# Side-chain changes in a minibinder for an RNA signal recognition particle target

The starting design is a 70-residue helical minibinder that lays its second and third helices against a methionine-rich helix of the target and the loop that follows. The target is a protein chain designated RNA signal recognition particle, possibly a single domain.

Target sequence: MKKNKENYVDGFLLVVPKEKVEEYKKMAEGAKKLWLQHGALDYKECIGEDLNPKPPEGAPEIPLPRSFIEAAGAKPDETVWFSFIVFESRKHRDQVNAKVMVDMEKEMKDFKDKSMPLDIGRVFYGGFKVEVGG

Starting design: GVTEEEVKELIKELEDLAKEVGDELVQFIVSMYVMIIQTTNLSPEEAAGALKRMIPIAREILEKKRKKEQ

A model of the two together, with the target as the first chain:
């Protein structure tokens, strides 16, 4: 990124059944390739690990952060994923995504039968402008 | 020019085709494609152009599946 501009992030919160995690990782490797090939700065698929906040021992009646398990609506047999793609700017994100759309058209032409490891209707997705970074 | 309602109709057409195909990868790709269209700063003309490229691809997949089932 040349000077003077904040990065942009597409973020995802989603659930994957525990038994489909390896299948999801394989699909995610393909998605990673599509975005990175077109210039995304970073691509991360993060499986939830420490998602059960607990009140401090002896703590008073202070509100605690809510869990990503609750936010995603995850069942005990599901994993939660926080995934994101980093771009140079909002404009760069739109340009990269447009190129990825063309690759998705090619993937459709060459599709092979594969199971779907997640329910797209339960995916949270959005764009975020980085306001403070390091 | 292309209206926002025309884009919505094209989105519905593509989504209906993907459901009819039934293949989970096809439905995932179409869902991601539509999600990108809905969240990017595309003009109605740009969005319609993209949808008009993908719809024939989805229709061809559906037709091929129907022929195999005969």
């Amino acid at each position: 990124m040349k000077k003077n501009k904040e990065n942009y992030v597409d973020g995802f919160l989603l659930v994957v059944p525990k038994e489909k995690v390896e299948e999801y990782k394989k699909m995610a490797e393909g998605a990673k390739k599509l975005w990175l090939q077109h210039g995304a700065l970073d691509y991360k698929e993060c499986i939830g690990e420490d998602l059960n906040p607990k009140p401090p021992e002896g703590a008073p009646e202070i509100p605690l952060p809510r869990s990503f398990i609750e936010a995603a609506g995850a069942k005990p047999d599901e994993t939660v994923w926080f995934s994101f793609i980093v771009f140079e700017s909002r404009k760069h994100r739109d340009q990269v995504n447009a190129k990825v759309m063309v690759d998705m058209e090619k993937e459709m032409k060459d599709f092979k039968d594969k199971s779907m490891p997640l329910d797209i209707g339960r995916v949270f997705y959005g764009g975020f402008k980085v306001e403070v970074g390091g | 020019g292309v209206t926002e309602e025309e884009v919505k109709e094209l989105i519905k057409e593509l989504e209906d085709l993907a459901k009819e195909v039934g293949d989970e990868l096809v439905q995932f790709i179409v869902s991601m494609y539509v999600m990108i269209i809905q969240t990017t700063n595309l003009s109605p003309e740009e969005a319609a152009g993209a949808l008009k490229r993908m719809i024939p691809i989805a229709r061809e997949i559906l037709e091929k599946k129907r022929k195999k089932e005969q």

All structures and outcomes here are predictions, with no experiment behind them. Each candidate is made from the baseline, the best design so far, and compared with it. Its changes carry forward only if it becomes the new baseline.

## D23E

The binder's loop residue D23 rests on the target's F111, near the like charge of D113. What does a longer acid do?

Predicted affinity decreases sharply, and no reliable pose emerges. Glutamate keeps the repulsive charge and may crowd the loop.

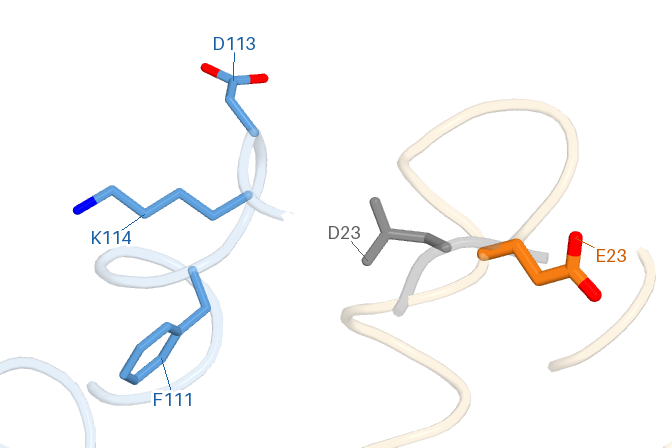
D23E near the target's F111, D113 and K114, with the old side chain gray, the new one orange and target residues blue. These views use one predicted model apiece and draw its polar contacts as dashes; the text counts only contacts that most of the models share.

## D23F and I57Y

D23 sits by the target's F111, while I57 in binder helix 3 touches the target's E105, M108 and K109. How do two aromatic rings fare?

The calculation strongly disfavors the pair and cannot place the binder with confidence. Either ring could be too bulky.

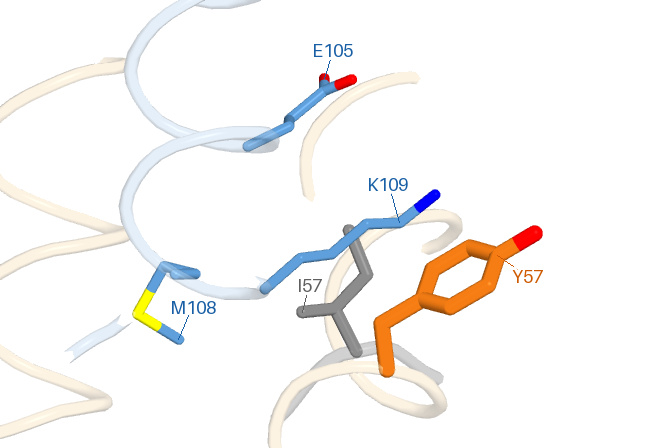
I57Y, overlaid on the baseline pose, with the target's E105, M108 and K109.

## A58R

A58 in binder helix 3 only grazes the target's M108. What happens with arginine?

This candidate scores far below the baseline, with no dependable pose. A long, charged side chain may not fit where alanine does.

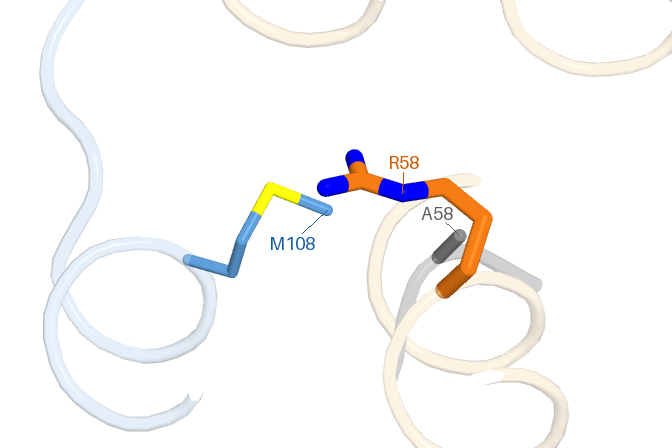
A58R, overlaid on the baseline pose, beside the target's M108.

## L25R

L25, early in binder helix 2, lies against the target's K114. How does a positive charge fare there?

Predicted affinity increases greatly, and L25R enters the baseline. R25 lies on the target's M116, and the binder's L42 gains contact with the target's M101. Arginine may suit this partly polar edge, but with K114's like charge nearby, these contacts do not fully explain the gain.

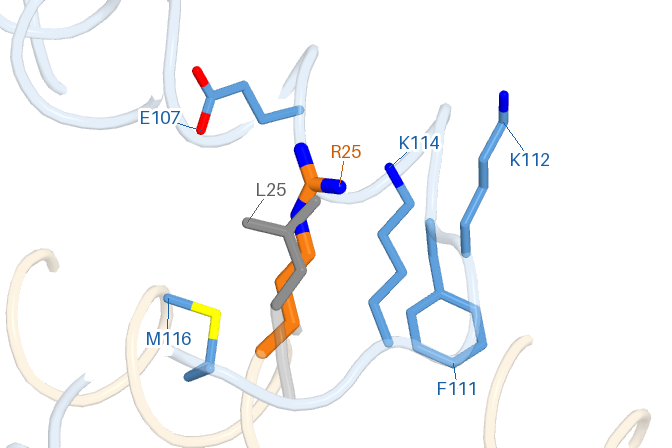
L25R among the target's E107, F111, K112, K114 and M116.

## N41K and M54K

The binder's N41 makes a backbone hydrogen bond to the target's D94, and M54 covers the target's E105 and M108. What do two lysines do?

Together they are computed to be highly unfavorable, leaving the pose uncertain. Burying a charge by M108 may be costly, though N41K could contribute.

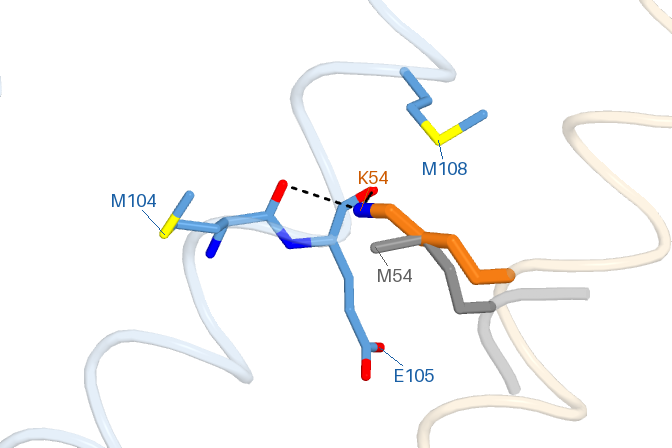
M54K with the target's M104, E105 and M108.

## M35R

The binder's M35 leans on Y125 in a target strand. What follows from substituting arginine?

Predicted affinity is essentially unchanged, so the baseline stands. R35 still meets Y125, suggesting room for a polar tip, while the binder's M32 and L42 lose touch with the target's M104 and M101, respectively.

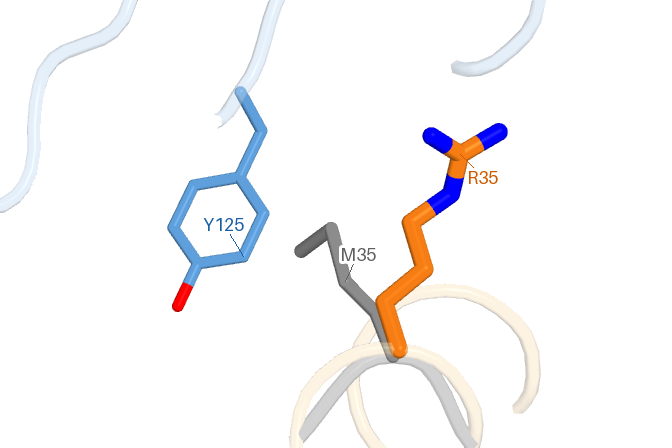
M35R beside the target's Y125.

## D23P and F28T

The binder's D23 adjoins the target's F111, and F28 nestles among the target's M27, M116, L118 and I120. How do proline and threonine compare?

They score far below the baseline and yield no trustworthy pose. Threonine probably leaves the hydrophobic pocket underfilled, but proline may also distort the binder's loop.

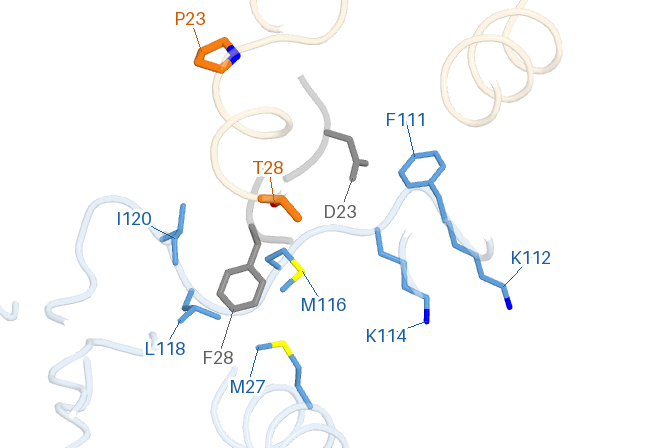
F28T and D23P, overlaid on the baseline pose, with target residues including M27, F111, M116, L118 and I120.

## I29D and A50Q

I29 in binder helix 2 contacts the target's M104, E107 and M108, while A50 brushes its M101 and E105. What do these polar replacements do?

Predicted affinity decreases steeply. Q50 reaches M101, but D29 retains only M108, and the binder's E24 loses its hydrogen bond to the target's M116 backbone. An acid among methionines and near E107 is a plausible cause, though the changes are not separated.

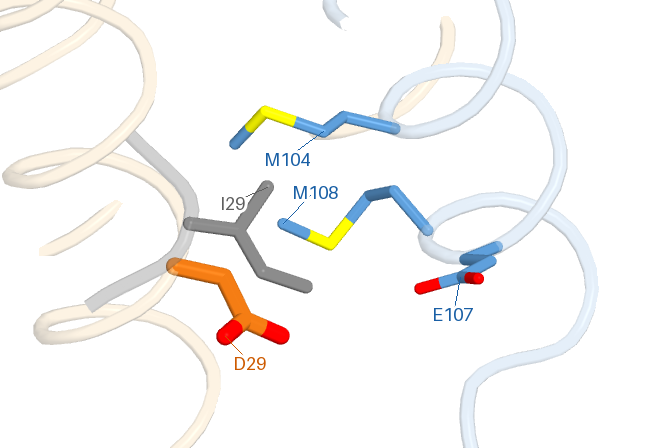
I29D with the target's M104, E107 and M108.

## S31R and M32K

The binder's S31 and M32 both touch the target's I120, and M32 also meets M104. How do two basic residues fare?

The pair is disfavored by the calculation. R31 keeps I120, while K32 holds only M104. Either charge may be poorly matched to this nonpolar patch.

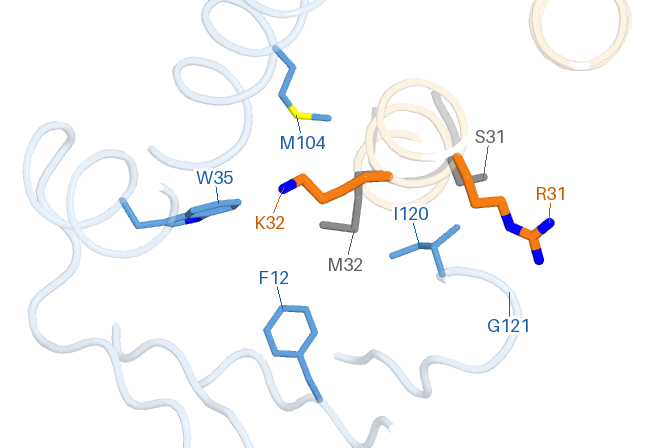
S31R and M32K near the target's F12, W35, M104 and I120.

## M54L

The binder's M54 lies across the target's E105 and M108. Does leucine behave differently?

It scores below the baseline. L54 keeps both partners, but the binder's Y33 parts from the target's M104, and L42 from M101. The branched shape may unsettle neighbors that flexible methionine accommodates.

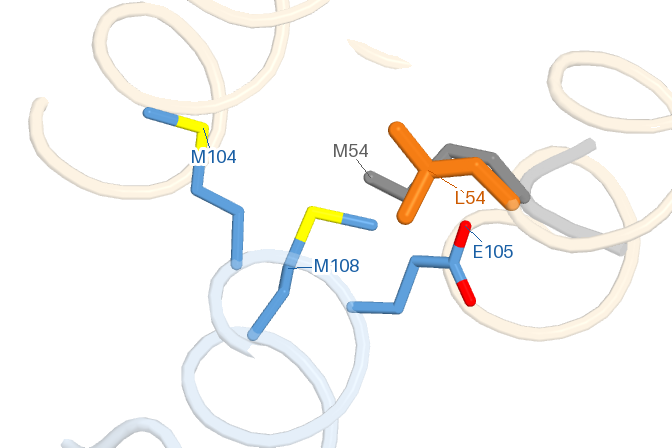
M54L against the target's M104, E105 and M108.

## V26L

V26 in binder helix 2 fits against the target's M108 and F111. What does one more carbon do?

Predicted affinity decreases. L26 retains both contacts and the binder's R25 gains the target's F111 and K114, but E24 loses its hydrogen bond to the target's backbone and M32 leaves the target's M104. The extra bulk may nudge the helix aside.

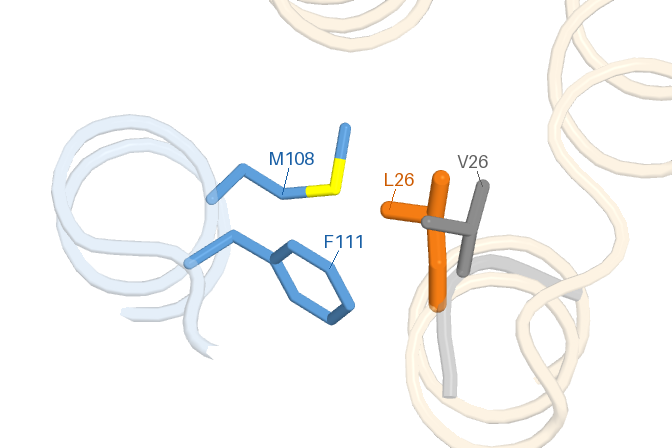
V26L against the target's M108 and F111.

## M32N

The binder's M32 spans the target's M104 and I120. What is the effect of a short amide?

The change is computed to be very unfavorable. N32 touches only M104, as lysine does, suggesting that this position needs a nonpolar side chain that reaches I120.

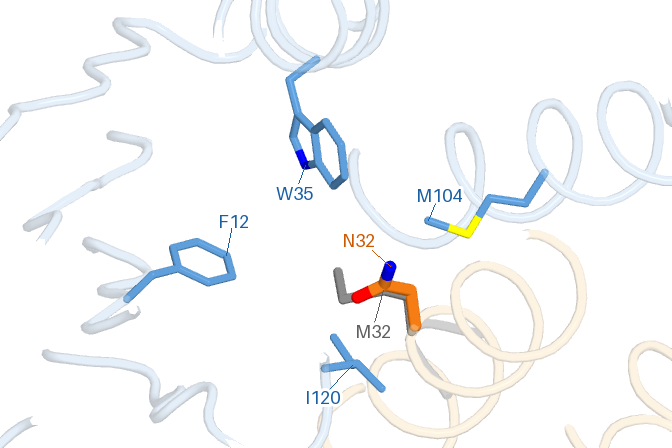
M32N near the target's F12, W35, M104 and I120.

## R25T

The binder's R25 rests on the target's M116, close to the positive K114. How does a small, neutral residue compare?

The calculation disfavors it, although T25 touches the target's F111 and M116 and hydrogen-bonds to the K114 backbone. The binder's I29 loses the target's E107. Since leucine also trails arginine, length or positive charge may matter here.

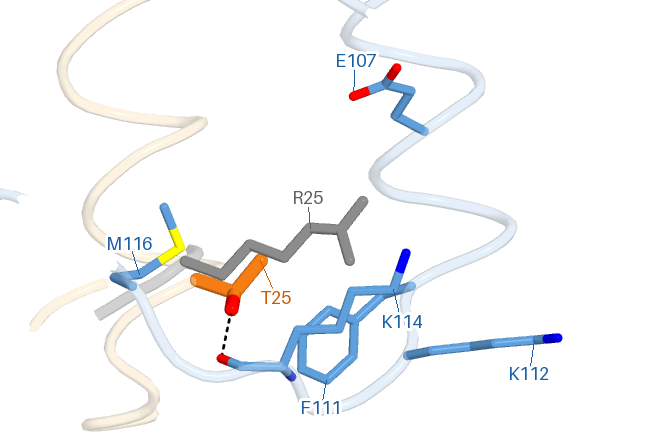
R25T among the target's E107, F111, K112, K114 and M116.

## D23S

The binder's D23 touches the target's F111, with D113 close by. What happens with serine?

Predicted affinity increases, and D23S joins L25R in the baseline. S23 hydrogen-bonds to D113, likely turning repulsion into attraction without the bulk or rigidity of the other residues tried here.

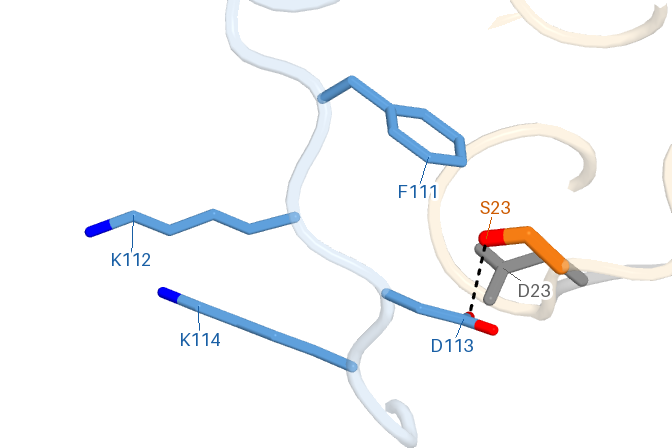
D23S with the target's F111, K112, D113 and K114.

## T39N

T39, at the end of binder helix 2, touches the target's Y125 and makes backbone hydrogen bonds to R90 and R93. What does asparagine do?

It scores level with the baseline and is not kept. N39 loses R90 but retains R93 and Y125. Bonding through the backbone may make side-chain identity less important.

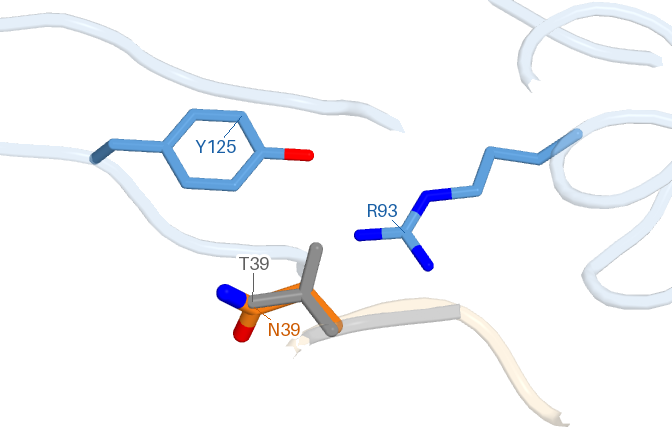
T39N with the target's R93 and Y125.

## I36V

The binder's I36 meets the target's N97, M101 and M104. What comes of trimming one carbon?

Predicted affinity holds steady, and I36 stays. V36 gives up only M104, a contact that appears dispensable at this position.

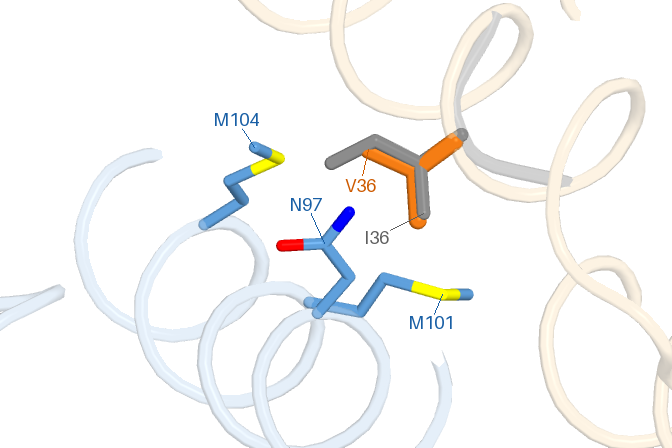
I36V with the target's N97, M101 and M104.

## I29P

The binder's I29 sits against the target's M104 and M108. How does proline fare?

It is heavily disfavored by the calculation. P29 keeps only M108, the binder's M32 and I36 lose the target's M104, and R25 loses a salt bridge that it makes with the target's E107 in the baseline. Like aspartate, proline covers less of the methionine surface, and it may also bend the helix.

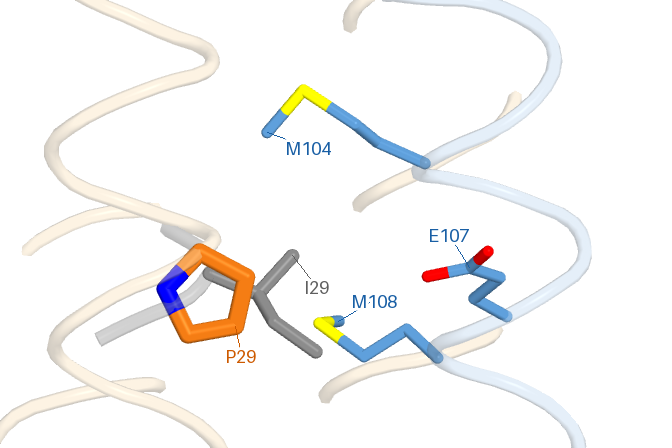
I29P with the target's M104, E107 and M108.

## M35Q and T40S

The binder's M35 touches the target's Y125, and T40, in the following loop, touches the target's D94. What do glutamine and serine do together?

The pair is computed to be favorable, and both enter the baseline. Q35 keeps Y125, while S40 only skims the target's R90, R93 and D94. The binder's I29 and M32 lose the target's E107 and M104, respectively. The contacts do not explain the gain, and neither change can be credited alone.

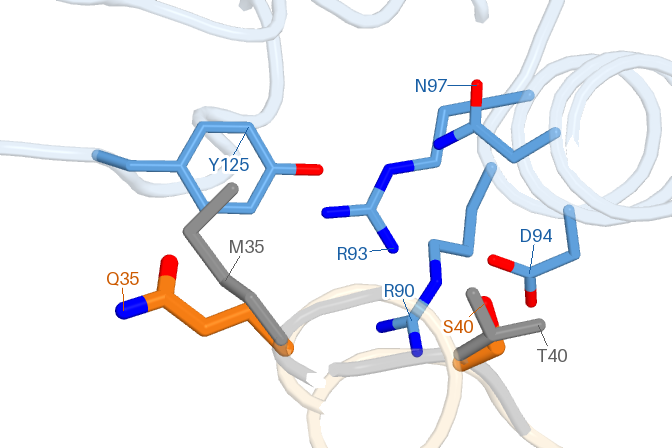
M35Q and T40S near the target's R90, R93, D94, N97 and Y125.

## M54R

The binder's M54 covers the target's M108 and acidic E105. How does arginine compare?

Predicted affinity decreases greatly. R54 loses M108 and only skirts the target's M101, V102 and E105. The binder's Y33 loses its hydrogen bond to E105, and R25 leaves the target's K112 and K114. As lysine and leucine also suggest, this site seems to need a side chain both nonpolar and unbranched.

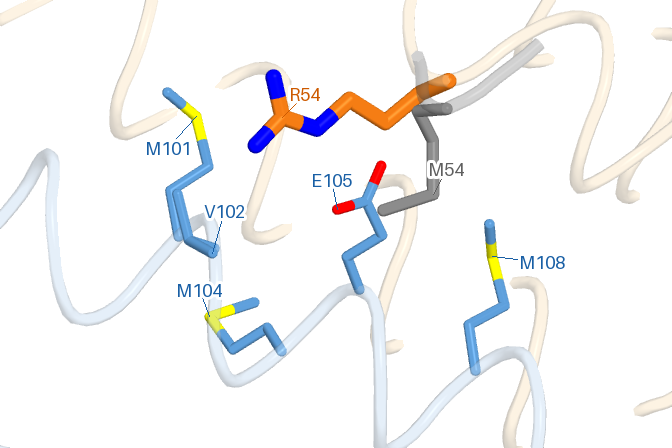
M54R near the target's M101, V102, M104, E105 and M108.

## What the target wants from a binder

The best design carries D23S, L25R, M35Q and T40S. It scores far above the start and has a confidently modelled interface.

Final design: GVTEEEVKELIKELEDLAKEVGSERVQFIVSMYVQIIQTSNLSPEEAAGALKRMIPIAREILEKKRKKEQ

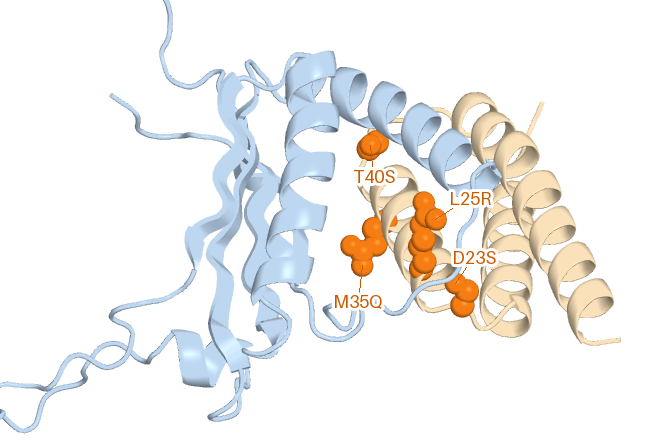
The final complex, with the target pale blue, the binder pale orange and side chains that differ from the start as orange spheres.

The predictions favor a closely fitted hydrophobic core. The binder's V26, I29, Y33, I36, M54, I57 and I61 cover the target's M101, M104, M108 and F111. The ring of binder F28 fills the neighboring pocket, and binder M32 reaches the target's I120.

Around this core, they favor polar partners. Binder position 23 suits a small hydrogen-bond donor for the target's D113. Position 25 suits arginine, which in the final model pairs with the target's E107 and bonds to its K112 backbone. The binder's Y33 and R53 engage the target's E105, and E24 bonds to the target's M116 backbone. Binder positions 35 and 39 tolerate polar replacements, and 36 accepts valine.

The calculations argue against acids at binder position 23, charged or short polar residues in the core, proline at 29, arginine at 58, and even leucine at 26 or 54.